Nanobody variants against a bacterial polymerase nucleotidyl transferase domain-containing protein

The target is a bacterial polymerase nucleotidyl transferase domain-containing protein: MTDQQTNDILIELKNKILQKYKLTEMRLFGSRARGDSGRHSDIDIFVRISDVNRATEEAVFDLAYETELAYNCLIDIFVFDDKALGGIHFWTPVYQNILREGLVI

The starting nanobody, numbered sequentially along its chain: EVQLVESGGGVVQPGGSLRLSCAASGFLFRHYKMAWYRQAAGIERELIASIKTASVIDYVDSVKGRFTISRDNSENTMYLQMNSLRAEDTGLYYCARISFYDGIYIFWGQGTLVTVSS

Predicted starting complex, target first:
Amino acid sequence: MTDQQTNDILIELKNKILQKYKLTEMRLFGSRARGDSGRHSDIDIFVRISDVNRATEEAVFDLAYETELAYNCLIDIFVFDDKALGGIHFWTPVYQNILREGLVI
Amino acid sequence: EVQLVESGGGVVQPGGSLRLSCAASGFLFRHYKMAWYRQAAGIERELIASIKTASVIDYVDSVKGRFTISRDNSENTMYLQMNSLRAEDTGLYYCARISFYDGIYIFWGQGTLVTVSS
């Protein structure tokens, strides 16, 4: 999968999320953001959504899964609610990597 | 229905090893952050290890180098390999699914007992 194909897939996923939810941030991170990925590397994305509930989280995971099936790719999606910002799970090394190397989509 | 079923607990001598398993069902396992917590008598449950992907793993300092968390997404199963066990590792070990709605929400398993005694 080329860098252009990755970008097109992410824009499509972003638009689907935006149709129903208050998406405040989406970033590509990991090896594809650093430019050192193989053609079949996972697509690592971070999304931040306002007012997340159980249905929102499940729906975003379903959209990622549908995208994986449609494009024969693997997506590692990290979904955060703004309310989670104070939690220990938010301040992990993965969040620091997203801030350091993540590309805003 | 969401289910988390732990297994692999038991009685072991100090310095010994155990492997815990957590069988998950009723949700898209591969997309969720999963964790092991433990609870010693009279103490709150404490996070000990978490895993989102094979490359996004966290441990508390007290278990680093001794415990290894892993997952097999094709079998919907998370594992905890515990080596060099100490008496302070005694407790109930809980499988947990971590969600980030309405702040942080944790879905708990029932726990499996680990006893480290001579």

Every structure and effect described here comes from computational prediction, not measurement.

The first candidate puts arginine in place of the binder's Leu28 and tyrosine in place of Val56. Leu28, in CDR1, rests on target Phe61, and Val56, in CDR2, on target Phe78 and Val94. The pair is predicted to stabilize the complex and becomes the reference, the design that further mutations build on. Arg28 forms a salt bridge with target Asp62 and lies against Tyr65, while Tyr56 adds target Phe29 and a hydrogen bond to Asp44. Either mutation could account for the gain.

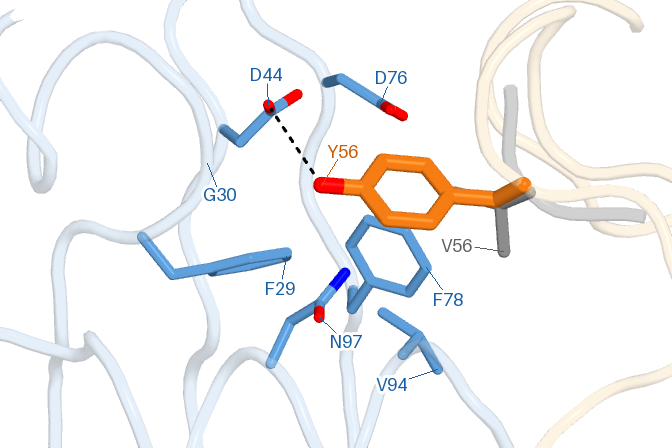
Tyrosine (orange) in place of Val56 (gray), with target residues including Phe29, Asp44, Phe78 and Val94 in blue. Each close-up shows one of several predicted models, with close polar atoms joined by dashes; some don't hold up in repeat predictions, and the text doesn't count them.

Next comes methionine in place of Tyr32, a CDR1 residue touching target Glu57 and Phe61. The mutation is predicted to be harmful. Methionine reaches both residues too, so the contacts offer no explanation, though a rigid ring may fit better than a flexible chain.

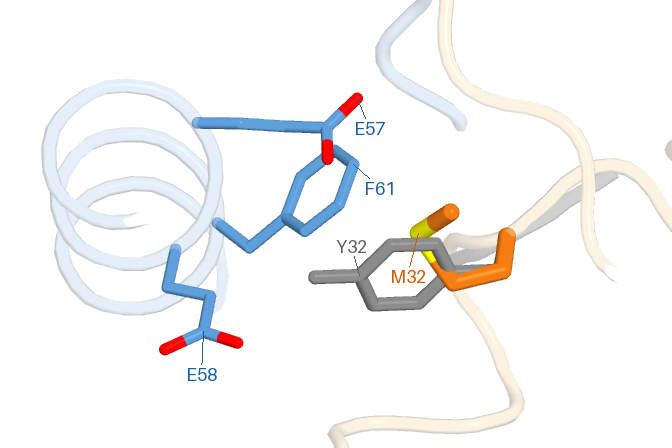
Methionine in place of Tyr32, by target Glu57 and Phe61.

Tyrosine in place of His31 alters a CDR1 side chain lying against target Phe61 and Tyr65. This candidate is expected to be a stronger binder and becomes the reference. Tyr31 keeps both contacts, adds target Ala64, Glu68 and Ile77, and hydrogen-bonds to Glu68 and the Tyr65 backbone. The larger ring probably fills this site better while bringing a hydroxyl to polar partners.

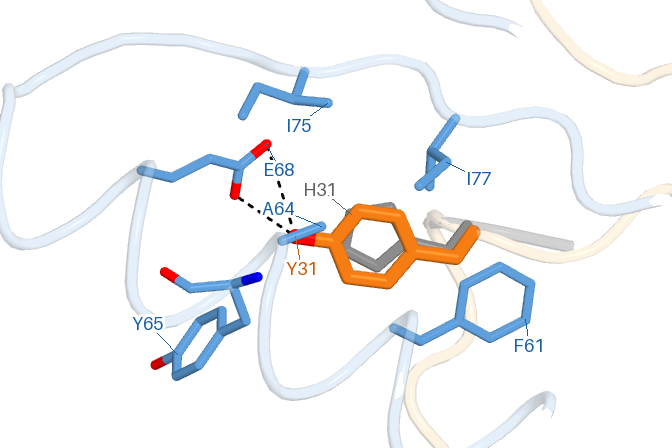
Tyrosine in place of His31, among target Phe61, Tyr65 and Glu68.

Arginine in place of Asp58 reverses a CDR2 charge that has no lasting contact with the target. By the model, the result is far less likely to bind. Arginine finds no steady partner either, so the contacts leave this loss unexplained.

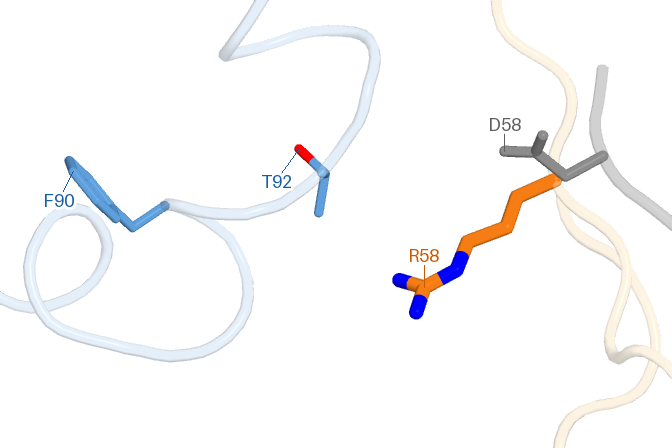
Arginine in place of Asp58, with target Phe90 and Thr92.

Another candidate combines leucine in place of Tyr32, which meets target Glu57 and Phe61, with valine in place of CDR2's Ser50, which grazes target Phe90. Together they are predicted to be severely damaging. Val50 settles against Phe90, but Leu32 keeps only Phe61, and binder Tyr31 loses its packing against target Glu68. Removing the ring at 32 may contribute, although the two effects cannot be separated.

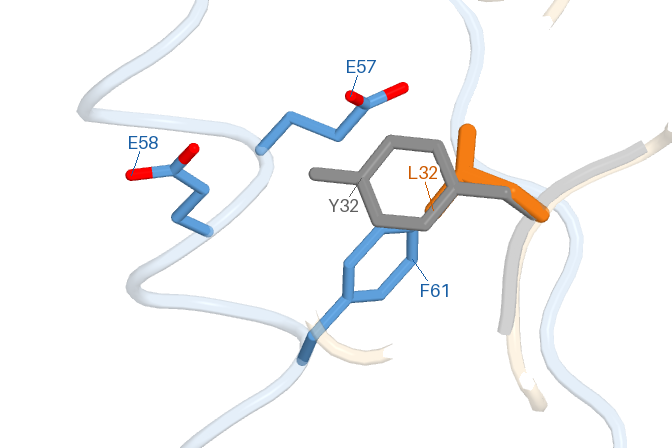
Leucine in place of Tyr32, by target Glu57 and Phe61.

Histidine in place of Arg28 changes the residue that pairs with target Asp62 and leans on Tyr65. It is predicted to destabilize the complex. His28 touches target Phe61 and Tyr65 and hydrogen-bonds to Asp62, but a mostly neutral ring is probably a poor substitute for a salt bridge.

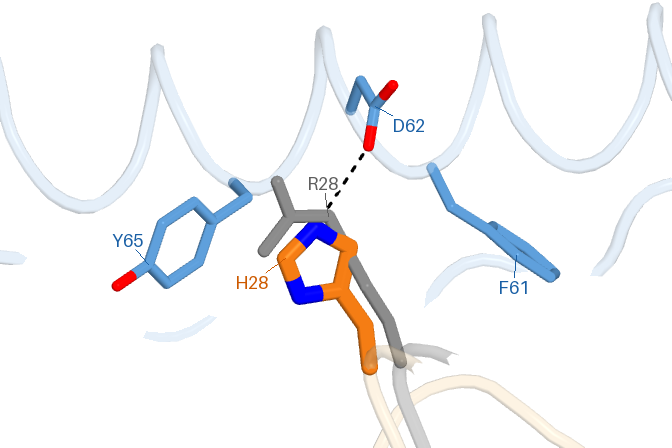
Histidine in place of Arg28, near target Phe61, Asp62 and Tyr65.

In CDR3, histidine goes in place of Tyr101, which covers target Val52, Asn53, Arg54 and Glu57. The mutation is predicted to be harmless but offers no gain, so the reference stands. His101 retains the first three contacts, suggesting that a smaller ring suffices.

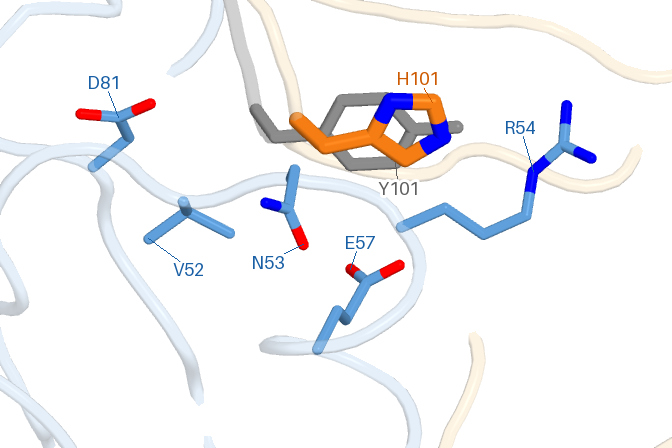
Histidine in place of Tyr101, beside target Val52, Asn53 and Arg54.

Leucine in place of Lys33 removes a CDR1 charge lying against target Phe90 and Trp91. This is predicted to be advantageous, and Leu33 joins the reference. Leucine touches only Trp91, so the benefit may come from no longer holding a charge against a hydrophobic patch.

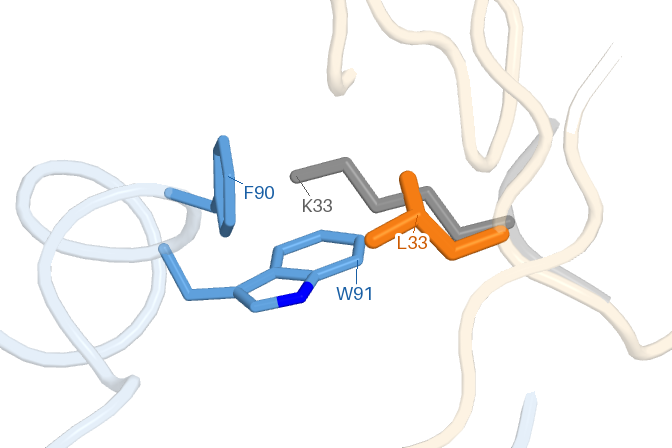
Leucine in place of Lys33, by target Phe90 and Trp91.

Histidine in place of Tyr31 is then paired with isoleucine in place of Arg97. Tyr31 hydrogen-bonds to target Glu68 and the Tyr65 backbone, while Arg97, in CDR3, sits near the like charge of target Arg54. The candidate is expected to be a much weaker binder. His31 keeps the surrounding packing but trades those bonds for one to the target's Ile75 backbone, and Ile97 has no steady partner. The earlier comparison at 31 suggests histidine bears some of the cost, while isoleucine's share is unknown.

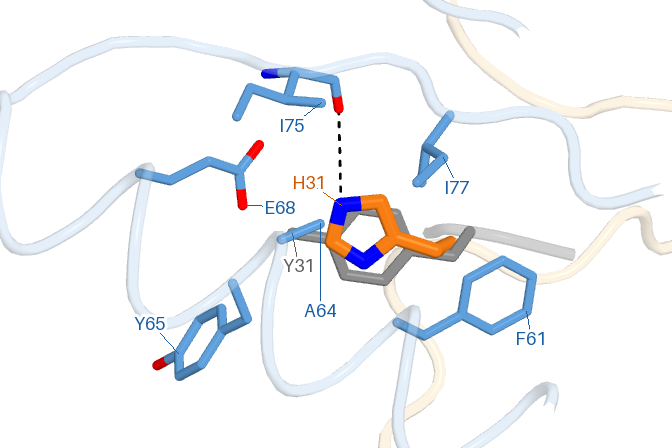
Histidine in place of Tyr31, among target Tyr65, Glu68 and Ile75.

Asparagine in place of Arg30 shortens a CDR1 side chain that forms a salt bridge with target Glu68 and a hydrogen bond to the Ile75 backbone. The change is predicted to be tolerated, with no gain, and is not kept. Asn30 makes no lasting contact, so those bonds may add little, or new packing of binder Arg28 against target Phe61 and Asp62 may compensate.

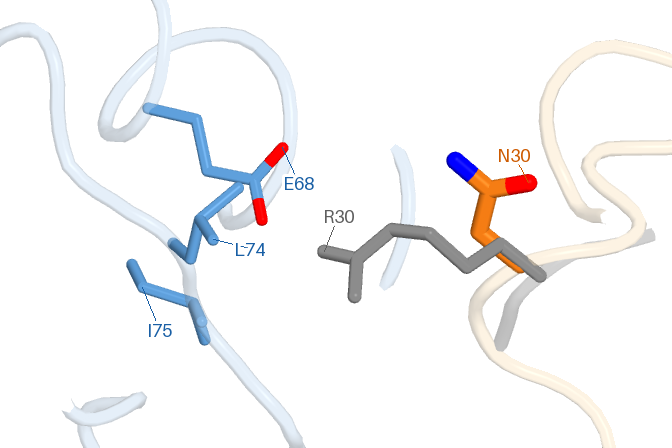
Asparagine in place of Arg30, with target Glu68 and Ile75.

With aspartate in place of Tyr32, a short acid replaces the ring lying on target Glu57 and Phe61. This is predicted to destabilize the complex greatly. Asp32 loses that packing and sits near the negative Glu57, which probably repels it. Binder Phe100 also loses its hold on target Phe80 and the Asp81 backbone.

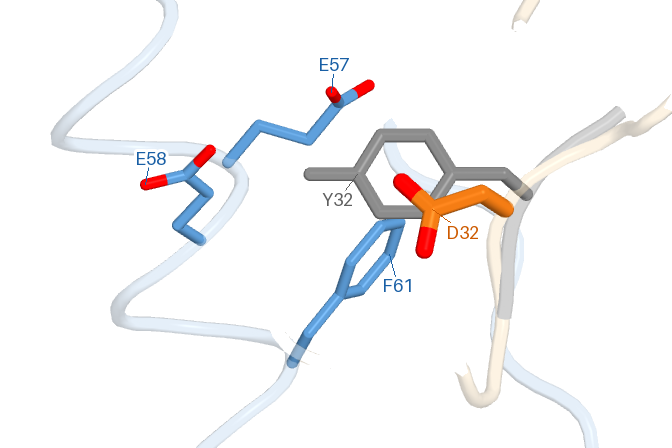
Aspartate in place of Tyr32, by target Glu57 and Phe61.

Asparagine in place of Tyr101 revisits the ring spanning target Val52, Asn53, Arg54 and Glu57. The model makes this candidate less likely to bind. Asn101 reaches only Asn53, and neighboring binder Phe100 lets go of target Phe80 and Asp81. Since histidine is tolerated, a ring seems to be what this surface needs.

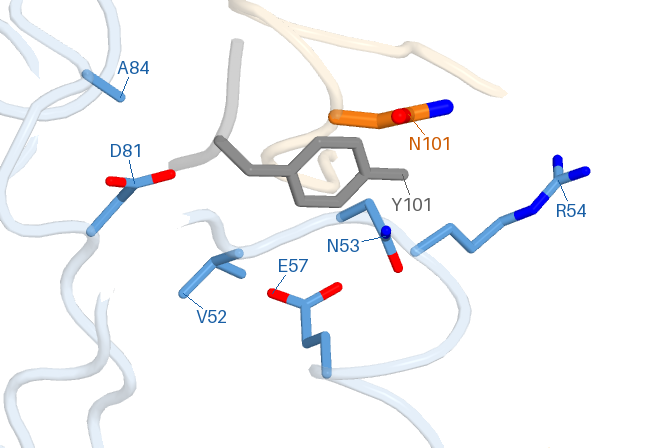
Asparagine in place of Tyr101, beside target Val52, Asn53 and Arg54.

Phenylalanine in place of Tyr56 comes with tryptophan in place of Tyr105. Tyr56 lies against target Phe29, Phe78 and Val94, whereas Tyr105, in CDR3, has no steady partner. The combination is predicted to be harmful. Phe56 keeps the same packing and Trp105 makes no lasting contact, leaving the cause unclear. The hydrogen bond to target Asp44 is already absent from the current reference, so its loss is not an evident explanation.

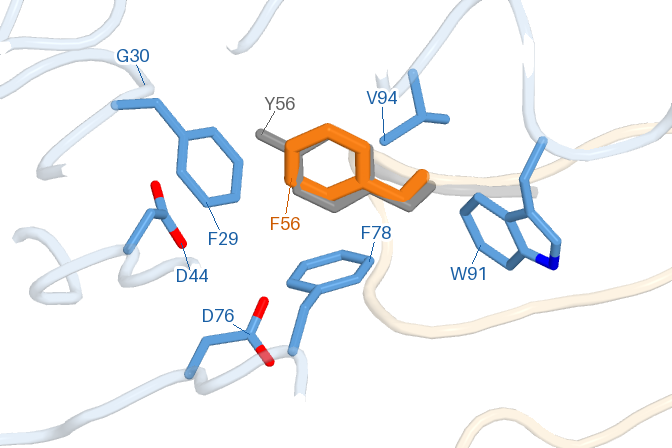
Phenylalanine in place of Tyr56, among target Phe29, Phe78 and Val94.

Glutamate in place of Tyr32 puts a longer acid where the ring meets target Glu57 and Phe61. A weaker binder is expected. Glu32 also lies near the like charge of Glu57, but it keeps Phe61 and forms a salt bridge with target Arg54, which may be why it costs less than aspartate.

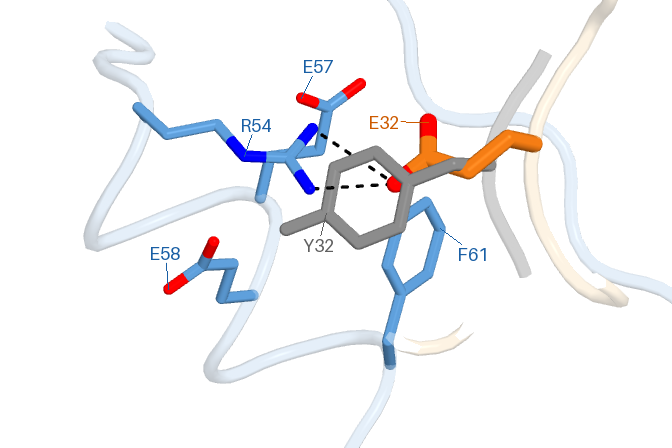
Glutamate in place of Tyr32, near target Arg54, Glu57 and Phe61.

Glycine in place of Tyr31 removes the side chain contacting target Phe61, Ala64, Tyr65, Glu68 and Ile77. The mutation is predicted to be damaging. Gly31 only brushes Phe61, and binder Arg30 loses its bonds to target Glu68 and Ile75. An emptied site and a looser loop are both plausible causes.

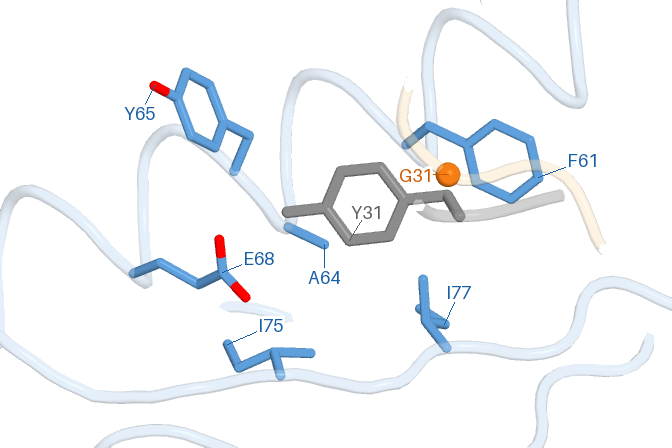
Glycine in place of Tyr31, with target Phe61, Tyr65 and Glu68.

Tyrosine in place of Arg97 takes away the positive charge near target Arg54. The effect is predicted to be neutral, and the reference is unchanged. Tyr97 hardly reaches Arg54, and binder Tyr32 and Tyr101 both slip off target Glu57, so any relief from repulsion may be small or offset.

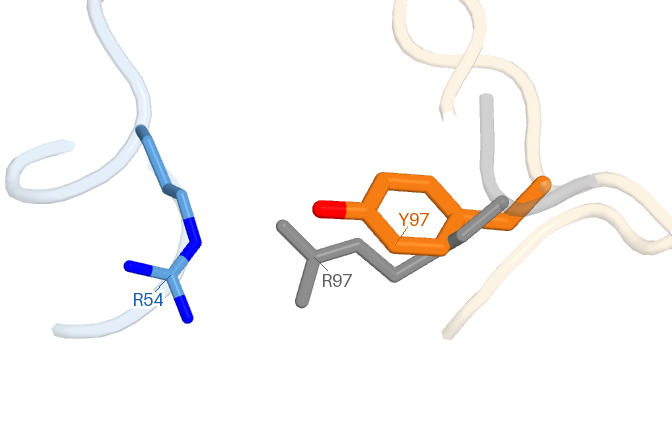
Tyrosine in place of Arg97, near target Arg54.

Leucine goes in place of Lys52, a CDR2 residue that forms a salt bridge with target Asp76, hydrogen-bonds to the Ile77 backbone and lies along Phe78 and Trp91. This candidate is less likely to bind, by the model. Leu52 meets target Phe29, Phe78 and Val94, but hydrophobic packing apparently cannot replace the lysine's polar bonds.

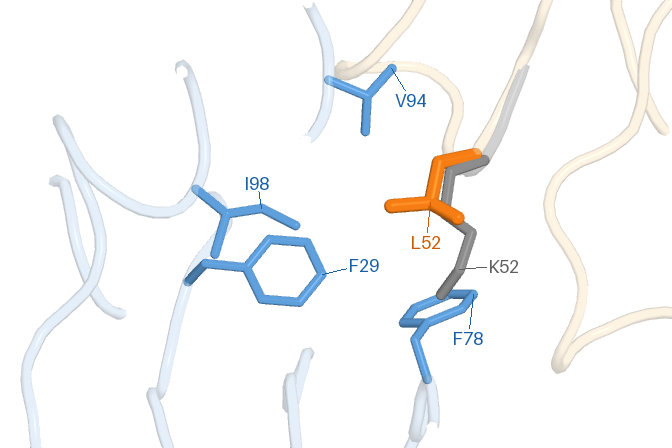
Leucine in place of Lys52, with the old binder overlaid on the new pose, by target Phe29, Phe78 and Val94.

Phenylalanine in place of Tyr101 strips the hydroxyl from the ring covering target Val52, Asn53, Arg54 and Glu57. It is predicted to be harmless, without improving on the reference. Like histidine, Phe101 holds the first three residues, which suggests the ring matters more than the hydroxyl.

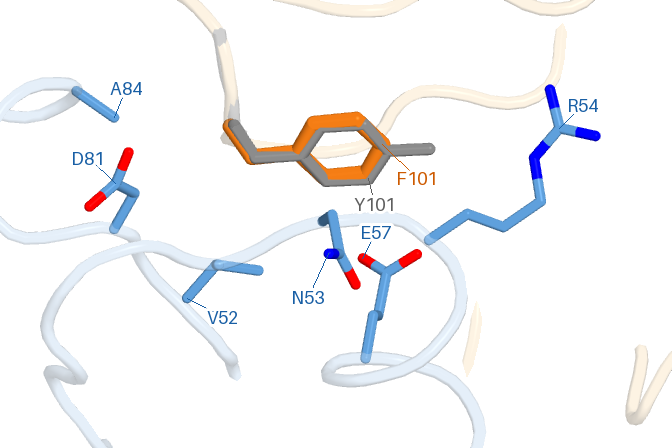
Phenylalanine in place of Tyr101, beside target Val52, Asn53 and Arg54.

The best candidate overall carries Arg28, Tyr31, Leu33 and Tyr56. Its interface is modelled with confidence, and it is expected to be a much stronger binder than the starting nanobody.

Its sequence is: EVQLVESGGGVVQPGGSLRLSCAASGFRFRYYLMAWYRQAAGIERELIASIKTASYIDYVDSVKGRFTISRDNSENTMYLQMNSLRAEDTGLYYCARISFYDGIYIFWGQGTLVTVSS

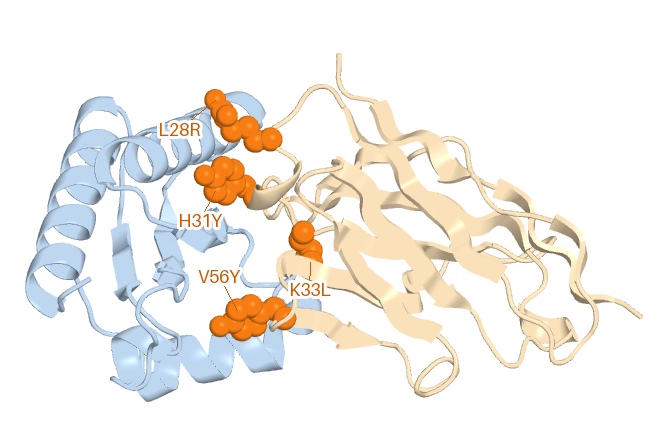
The whole final complex, with the target pale blue, the binder pale orange and side chains that differ from the start as orange spheres.

The predictions favor a CDR1 fitted to the target helix running through Glu57 to Glu68: arginine at binder position 28 to pair with Asp62, tyrosine at 31 for packing and hydrogen bonds, and tyrosine at 32 against Glu57 and Phe61. At 33 they prefer leucine to lysine beside target Trp91. In CDR2 they favor Lys52 for target Asp76 and the Ile77 backbone, and Tyr56 over target Phe29, Phe78 and Val94, though position 56 is never varied alone. In CDR3, the unvaried Phe100 rests on target Phe80, Phe90 and Trp91, and position 101 accepts any of the rings tried.

Binder positions 30 and 97 show some freedom, accepting asparagine and tyrosine respectively. The predictions argue against acids or methionine at 32, smaller residues at 31, losing the ring at 101, giving up the positive charge at 28 or 52, and arginine at 58, even though that position makes no steady contact with the target.